# Reshaping a minibinder against L-threonylcarbamoyladenylate synthase

The starting design is a helical minibinder of 70 residues, with its third helix lying across a patch of L-threonylcarbamoyladenylate synthase from Francisellaceae.

Target: MLTSKIDEIIKDLKENKIVAIPTDTIYGFSCLINESAIKSILSLKRREPSKGLIIISSNPKHLANFIKLEILSKAQLDKIFSETLEPTTWIVPAKNTETWLTGGKDTIAVRLTNNETIEKITSNLSQAIISTSANLSGNESLSTTSMIDSAFPNIKILETNKTLNTKPSKIIDIIKNIQIR

Starting binder: RREERRERIFEQLDRFLDRLWDSERGRKLRREYKSRQEFYETVRAYMLRPIDRMSLEELEREIEREFLEQ

Here is the predicted structure of the unmutated complex.
């Protein structure tokens, strides 16, 4: 269901529902960070292996809550929390290793963004949210709100008049210092 | 350079952060953070972007707003 009202998106998120929102890259599915919400979003992506769930916020404090900060150098922290030329997702040591959150790994993916939609949502919620790509099985990308609405009629979709970057974010492992994507 | 300026400002904030952590208001911080070091690292992460745009006094007020008044 399409909406132009961000308050409707925030309401659905507070009700522990999955929403589709524009991000600093492409449209993504989002939910709150809890076991039932994350299980629901992973179930949605069953046919295509998830590229991983990303914890996204405009506030570094929200992301720091999920990062095992004490094992990172000052230089590594500065990379994760500095502005980047391109949207960048960091694979970082996880502070909280609950299986439903990390899938049995000791790392987690985080993204700090100044995207206006994410800023409004995360500021209202006072917390980070989950983000993943809005795609179907295979390599098909859902590039329009019409395609997303057709594929997922029960998910509320935030419309935007802004041009989105169609390229996915970079993914960099901070410990290994390698670019994965 | 930019890195050196940032480190000088973080050093100047050091006394302020010690006062906050040790204060009665700092009880909230000591409950929320595992250690003083974790609090300082979180402040560093939060301040990295605004530190280039704010005076020391503005940074201190911003820390109080974000970490104590939320």
């Amino acid at each position: 269901m399409l909406t132009s009202k961000i308050d409707e998106i925030i309401k659905d998120l507070k009700e522990n529902k999955i929403v589709a929102i524009p991000t600093d890259t492409i449209y993504g599915f989002s939910c709150l960070i809890n076991e039932s919400a994350i299980k629901s979003i992973l179930s949605l992506k069953r046919r295509e292996p998830s590229k991983g769930l990303i914890i996204i916020s405009s506030n570094p404090k929200h992301l720091a809550n999920f990062i095992k900060l004490e094992i990172l150098s000052k230089a590594q922290l500065d990379k994760i929390f500095s502005e980047t030329l391109e949207p960048t997702t960091w694979i970082v040591p996880a502070k909280n290793t609950e299986t439903w959150l990390t899938g049995g790994k000791d790392t987690i993916a985080v993204r700090l963004t100044n995207n206006e939609t994410i800023e409004k949502i995360t500021s209202n919620l006072s917390q980070a949210i989950i983000s993943t790509s809005a795609n179907l099985s295979g390599n098909e990308s859902l590039s329009t709100t019409s395609m997303i609405d057709s594929a997922f009629p029960n998910i509320k979709i935030l419309e935007t008049n802004k041009t989105l970057n169609t390229k996915p974010s970079k993914i960099i492992d901070i410990i290994k210092n390698i670019q994965i994507r | 350079r930019r890195e050196e300026r940032r480190e000088r400002i973080f050093e100047q904030l050091d006394r302020f952060l010690d006062r906050l952590w040790d204060s009665e208001r700092g009880r909230k911080l000591r409950r929320e953070y595992k250690s003083r070091q974790e609090f300082y690292e979180t402040v560093r992460a939060y301040m990295l972007r605004p530190i280039d745009r704010m005076s020391l006094e503005e940074l201190e007020r911003e820390i109080e707003r974000e970490f104590l008044e939320q």

All structures and outcomes here are computer predictions, untested by experiment.

The patch has a hydrophobic middle, including target L69, L77 and F81, surrounded by charges. Binder A45 and L48 rest against F81, while R49 hydrogen-bonds to the backbone of target F81 and S82. Binder E38, R44 and E66 form salt bridges with target K95, D78 and K61, respectively. This design is the first lead, and each variant is compared with the current lead.

## The third helix and its neighbors

Q: What happens with E to L at position 41, L to A at 48 and E to R at 66?

A: The variant ranks far worse, and the model cannot place it reliably. In the lead, E41 touches target L69, L48 covers D78 and F81, and E66 bonds with N59 and K61. Arginine at 66 might repel that lysine, but the replacements cannot be judged separately.

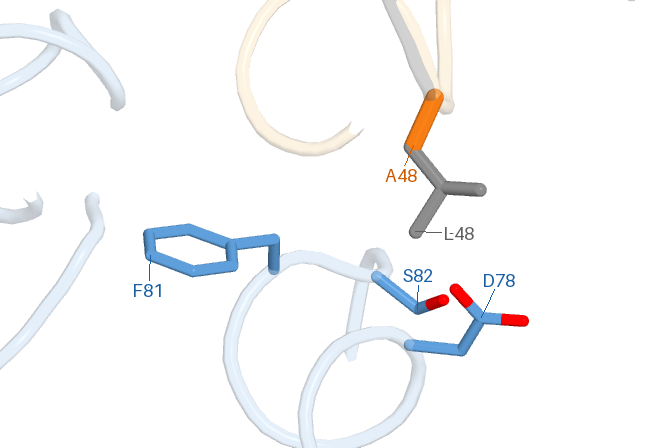
L to A at position 48, overlaid on the earlier pose near D78, F81 and S82, with the old side chain gray, the new one orange and target residues blue. Only one of the repeated predictions is pictured each time, with dashes for its possible hydrogen bonds; the text goes by what most predictions agree on, which may be fewer bonds.

Q: What about E to Q at position 38, E to R at 41 and R to K at 44?

A: Predicted binding is much weaker, with no dependable structure. Glutamine lacks the charge E38 offers target K95, arginine puts a charge beside L69, and lysine may reach D78 less well than R44 does. Any of these could contribute.

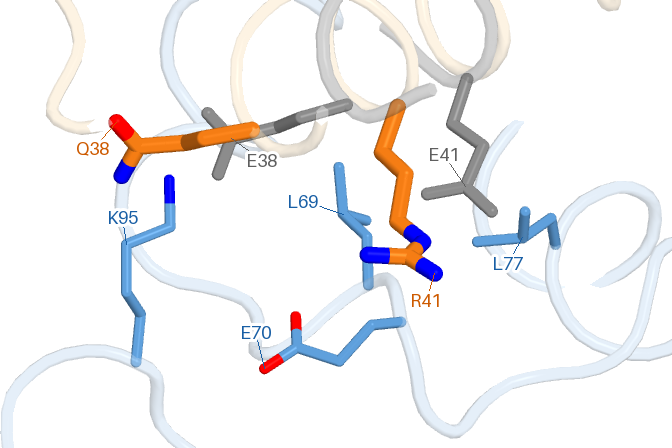
E to R at position 41 and E to Q at 38, with target L69, E70, L77 and K95.

Q: How do T to V at position 42 and Y to V at 46 fare?

A: The pair is predicted to be helpful and becomes the current lead. T42 only grazes the target, whereas V42 rests against L69. Y46 touches target N59, while V46 meets P60 and K61. Compact hydrophobic side chains plausibly fit this surface better, though neither is tested alone.

The binder also moves. Its R2 and R6 now pair with target D78, and its E7 with K74, while R44 gives up D78 and E41 leaves L69.

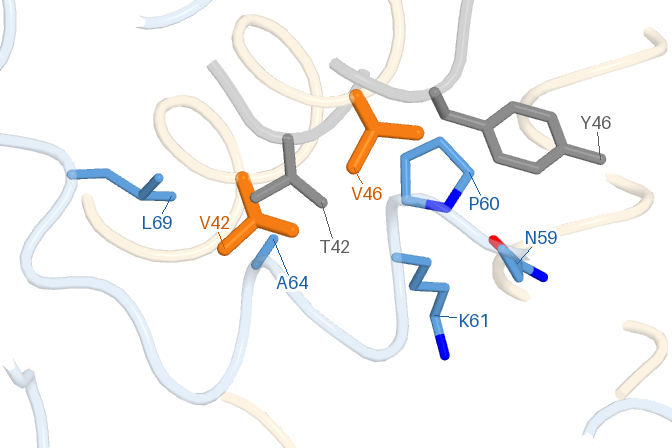
Y to V at position 46 and T to V at 42, with target N59, P60, K61, A64 and L69.

Q: What does R to E at position 49 do?

A: It is expected to hurt badly, and no credible placement emerges. In the current lead, R49 forms a salt bridge with target D78 and touches S82. Reversing its charge probably turns that attraction into repulsion.

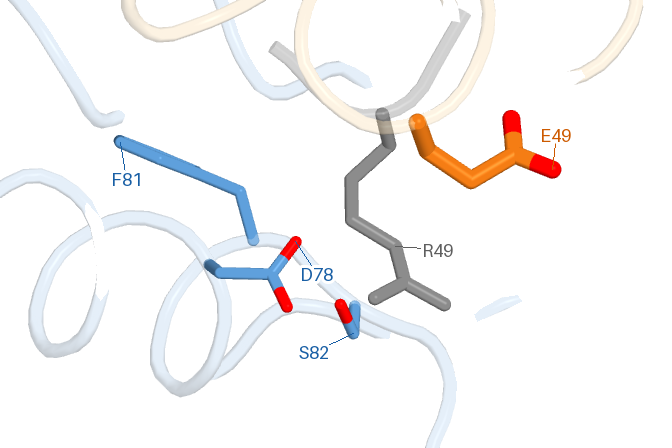
R to E at position 49, with target D78, F81 and S82.

## The charged rim and the middle of the patch

Q: How does the binder take R to F at position 6, E to R at 7 and E to K at 38?

A: It ranks far worse, and its position becomes uncertain. The original residues form salt bridges with target D78, K74 and K95, respectively. The replacements remove the first charge and set positive charges against the lysines, a likely combined cost.

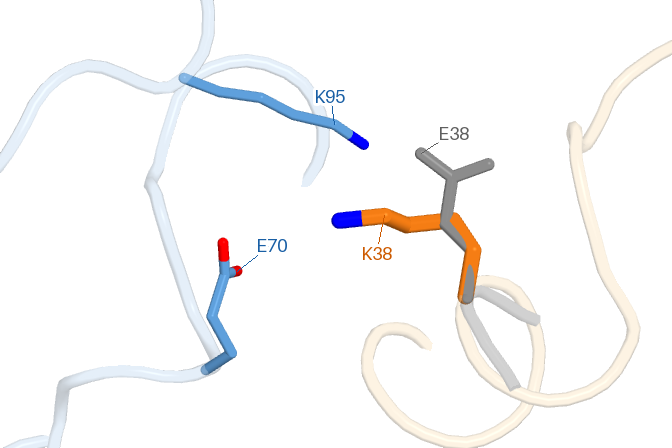
E to K at position 38, overlaid on the earlier pose near target E70 and K95.

Q: And A to L at position 45 with L to Y at 48?

A: These are predicted to weaken binding sharply, leaving no reliable complex to inspect. A45 sits against target L69 and L77, and L48 against K74, L77 and D78. Enlarging both may crowd an already close fit.

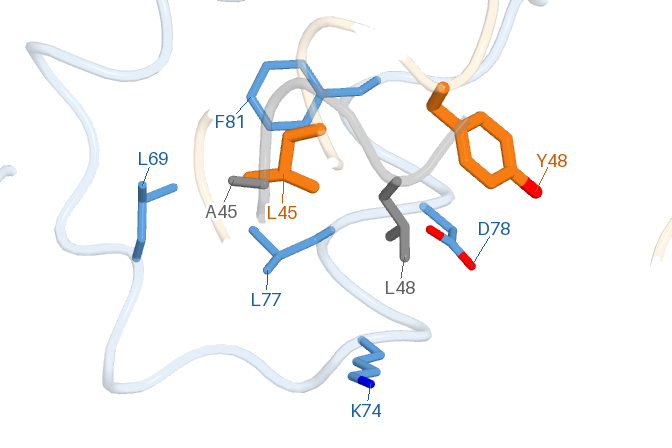
A to L at position 45 and L to Y at 48, with target L69, K74, L77, D78 and F81.

Q: What comes of E to W at position 7?

A: The variant ranks worse. Tryptophan still touches target K74 but cannot keep glutamate's salt bridge. Binder A45 and L48 also slide toward F81, losing other contacts. In this pose, the charge pair seems more useful than a large ring.

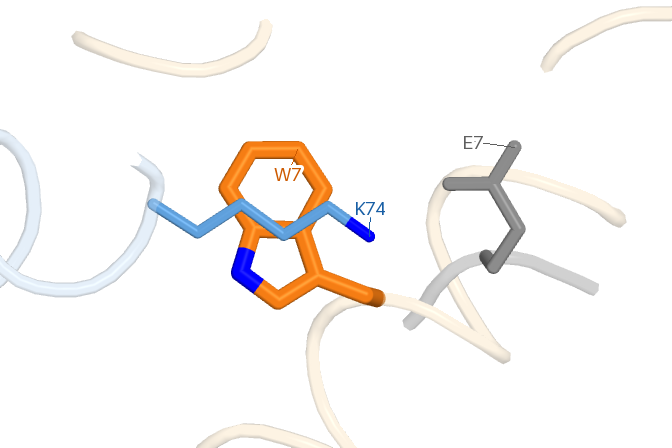
E to W at position 7, with target K74.

Q: What about E to L at position 41, by itself?

A: Predicted binding is stronger, and this variant takes over as lead. E41 sits near the similarly negative target E70, while leucine nestles against L69, E70 and L77. It probably both relieves repulsion and covers hydrophobic surface.

The binder settles differently again: V42 reaches target A64 and R44 meets K74. Salt bridges from binder R2 and R6 to D78, and from E32 to K61, disappear, so they look dispensable here.

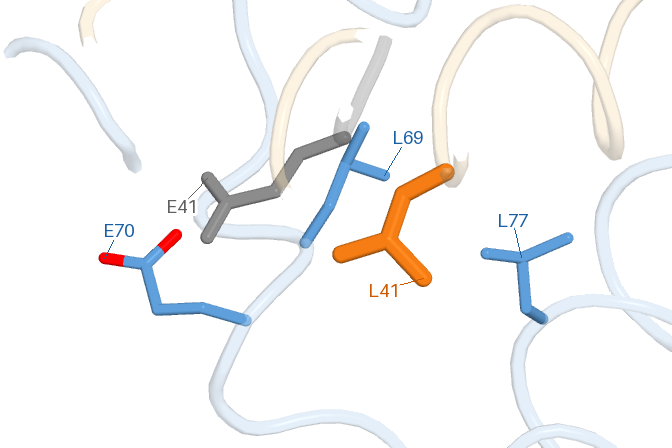
E to L at position 41, with target L69, E70 and L77.

## The loop and the third helix

Q: Does S to T at position 55 matter?

A: It is predicted to be harmless, with no real gain, and is not kept. Neither residue makes lasting contact with the target from this loop, so the extra methyl group has little to act on.

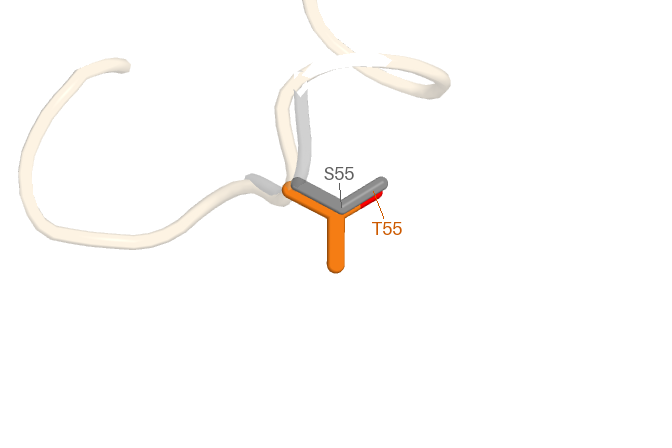
S to T at position 55, with no target residue close enough to draw.

Q: What follows from R to P at position 44?

A: It is predicted to be very harmful, and the model finds no convincing arrangement. In the current lead, R44 lies along target K74 and L77 and forms a salt bridge with D78. Proline removes that reach and charge, and probably distorts the main binding helix too.

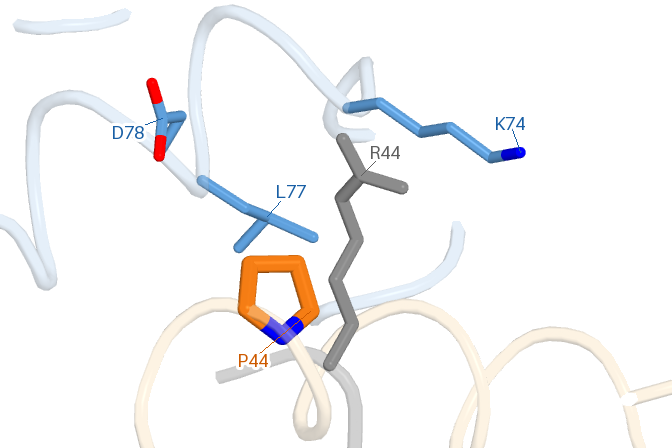
R to P at position 44, with target K74, L77 and D78.

Q: How do R to Q at position 49 and F to Y at 67 compare with the lead?

A: Together they rank far worse. R49 now hydrogen-bonds to the backbone of target F81 and S82 and to N114, while touching E83 and L112. The shorter glutamine bonds only to D78 and S82. Position 67 keeps its contact with target K61, making 49 the likelier cause.

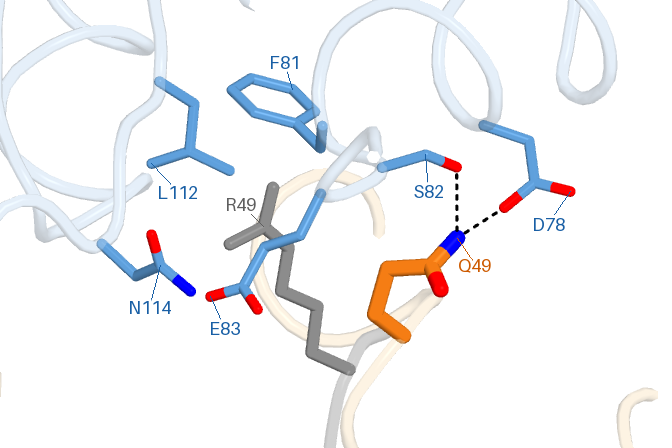
R to Q at position 49, with target D78, F81, S82, E83, L112 and N114.

Q: What about E to F at position 32 with L to A at 48?

A: The ranking is essentially unchanged, so the lead stays. E32 only brushes target K61, and F32 finds no stable partner. Alanine at 48 keeps F81 but loses D78 and S82, while new salt bridges, binder R6 to D78 and R49 to E83, may compensate.

With L41 and A48 both accommodated here, E to R at 66 becomes the main suspect in the first variant, although the surrounding sequence differs.

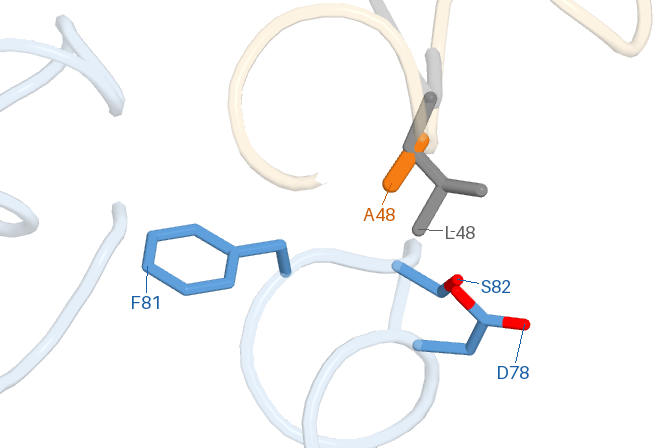
L to A at position 48, with target D78, F81 and S82.

Q: What happens with E to D at position 38, L to E at 41 and R to M at 49?

A: Predicted binding is far weaker, and the binder changes position. The shorter D38 loses target K95, E41 again faces the negative E70, and methionine retains only a contact with S82 in place of arginine's hydrogen bonds. Each is a plausible cost.

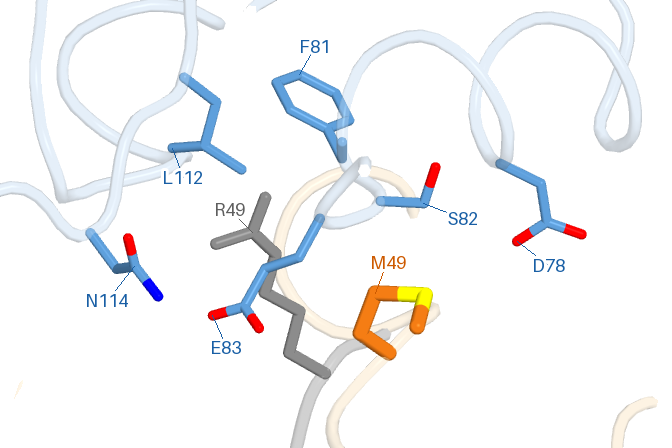
R to M at position 49, with target D78, F81, S82, E83, L112 and N114.

Q: And E to A at position 32 with L to V at 41?

A: The pair is expected to hurt. Valine still meets target L69 and L77 but no longer reaches E70. Elsewhere, binder R44 loses L77 and V46 loses P60. Since position 32 is marginal to the interface, the shorter side chain at 41 is the likelier explanation.

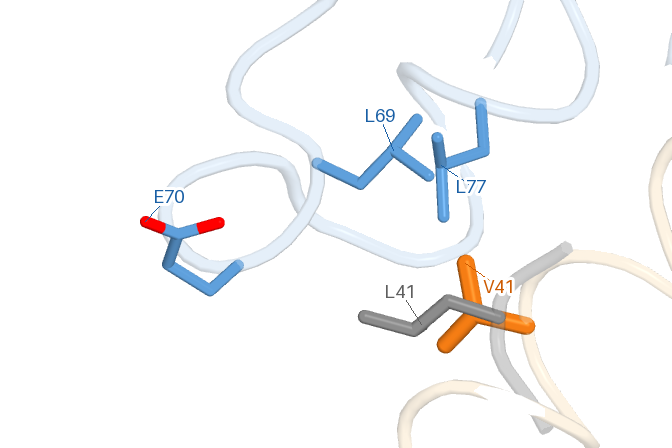
L to V at position 41, with target L69, E70 and L77.

Q: How do R to A at position 15, F to L at 39 and L to V at 48 turn out?

A: The variant ranks better and becomes the lead. Positions 15 and 39 have no consistent target contact before or after. V48 touches D78, F81 and S82 just as leucine does, and binder R49 adds a contact with S82. These small differences do not clearly explain the gain or single out one replacement.

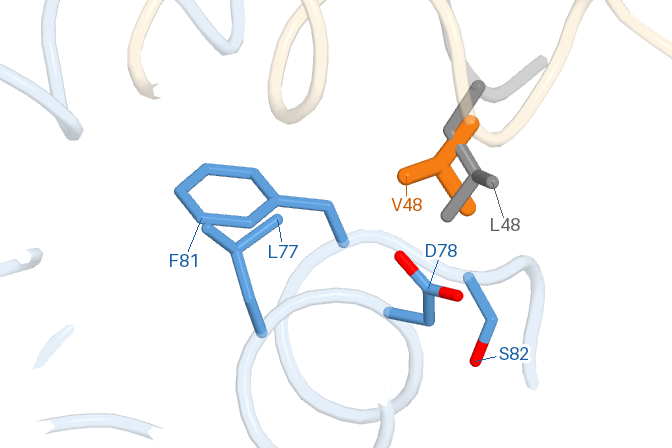
L to V at position 48, with target L77, D78, F81 and S82.

## The whole interface

That last variant is the best overall, ranking far better than the start with a confidently predicted interface. It carries A15, L39, L41, V42, V46 and V48.

Final binder: RREERRERIFEQLDAFLDRLWDSERGRKLRREYKSRQELYLVVRAVMVRPIDRMSLEELEREIEREFLEQ

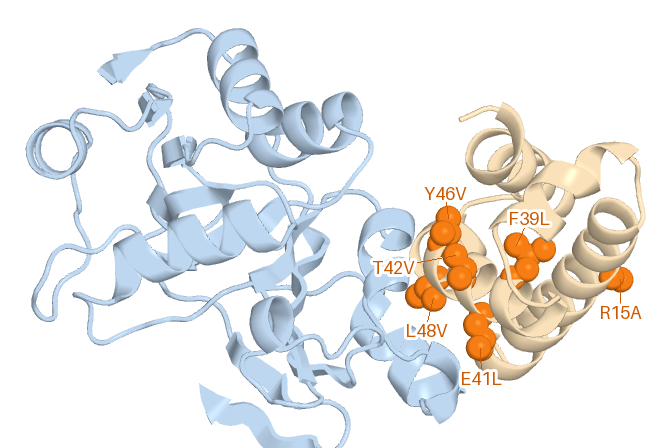
The final complex, with the target pale blue, the binder pale orange and side chains that differ from the start as orange spheres.

Against this target, the predictions favor a helix with a compact hydrophobic face. Binder position 41 does best with leucine against target L69, E70 and L77. Valines at 42 and 46, introduced together, suit the surface around target P60, K61 and A64. Near target F81, the favored arrangement is alanine at 45 and a modest aliphatic residue at 48.

Around that face, the predictions favor arginine at 49, reaching the backbone of target F81 and S82 and also N114. Every variant replacing it ranks far worse. They also support keeping binder R44 opposite D78, E38 opposite K95 and E66 beside N59 and K61, though the evidence for E38 and E66 comes only from combined replacements.

The changes to avoid, on these predictions, are a charge at 41, proline at 44, tryptophan at 7, added bulk at 45 and 48 together, and reversing charges that pair with the target.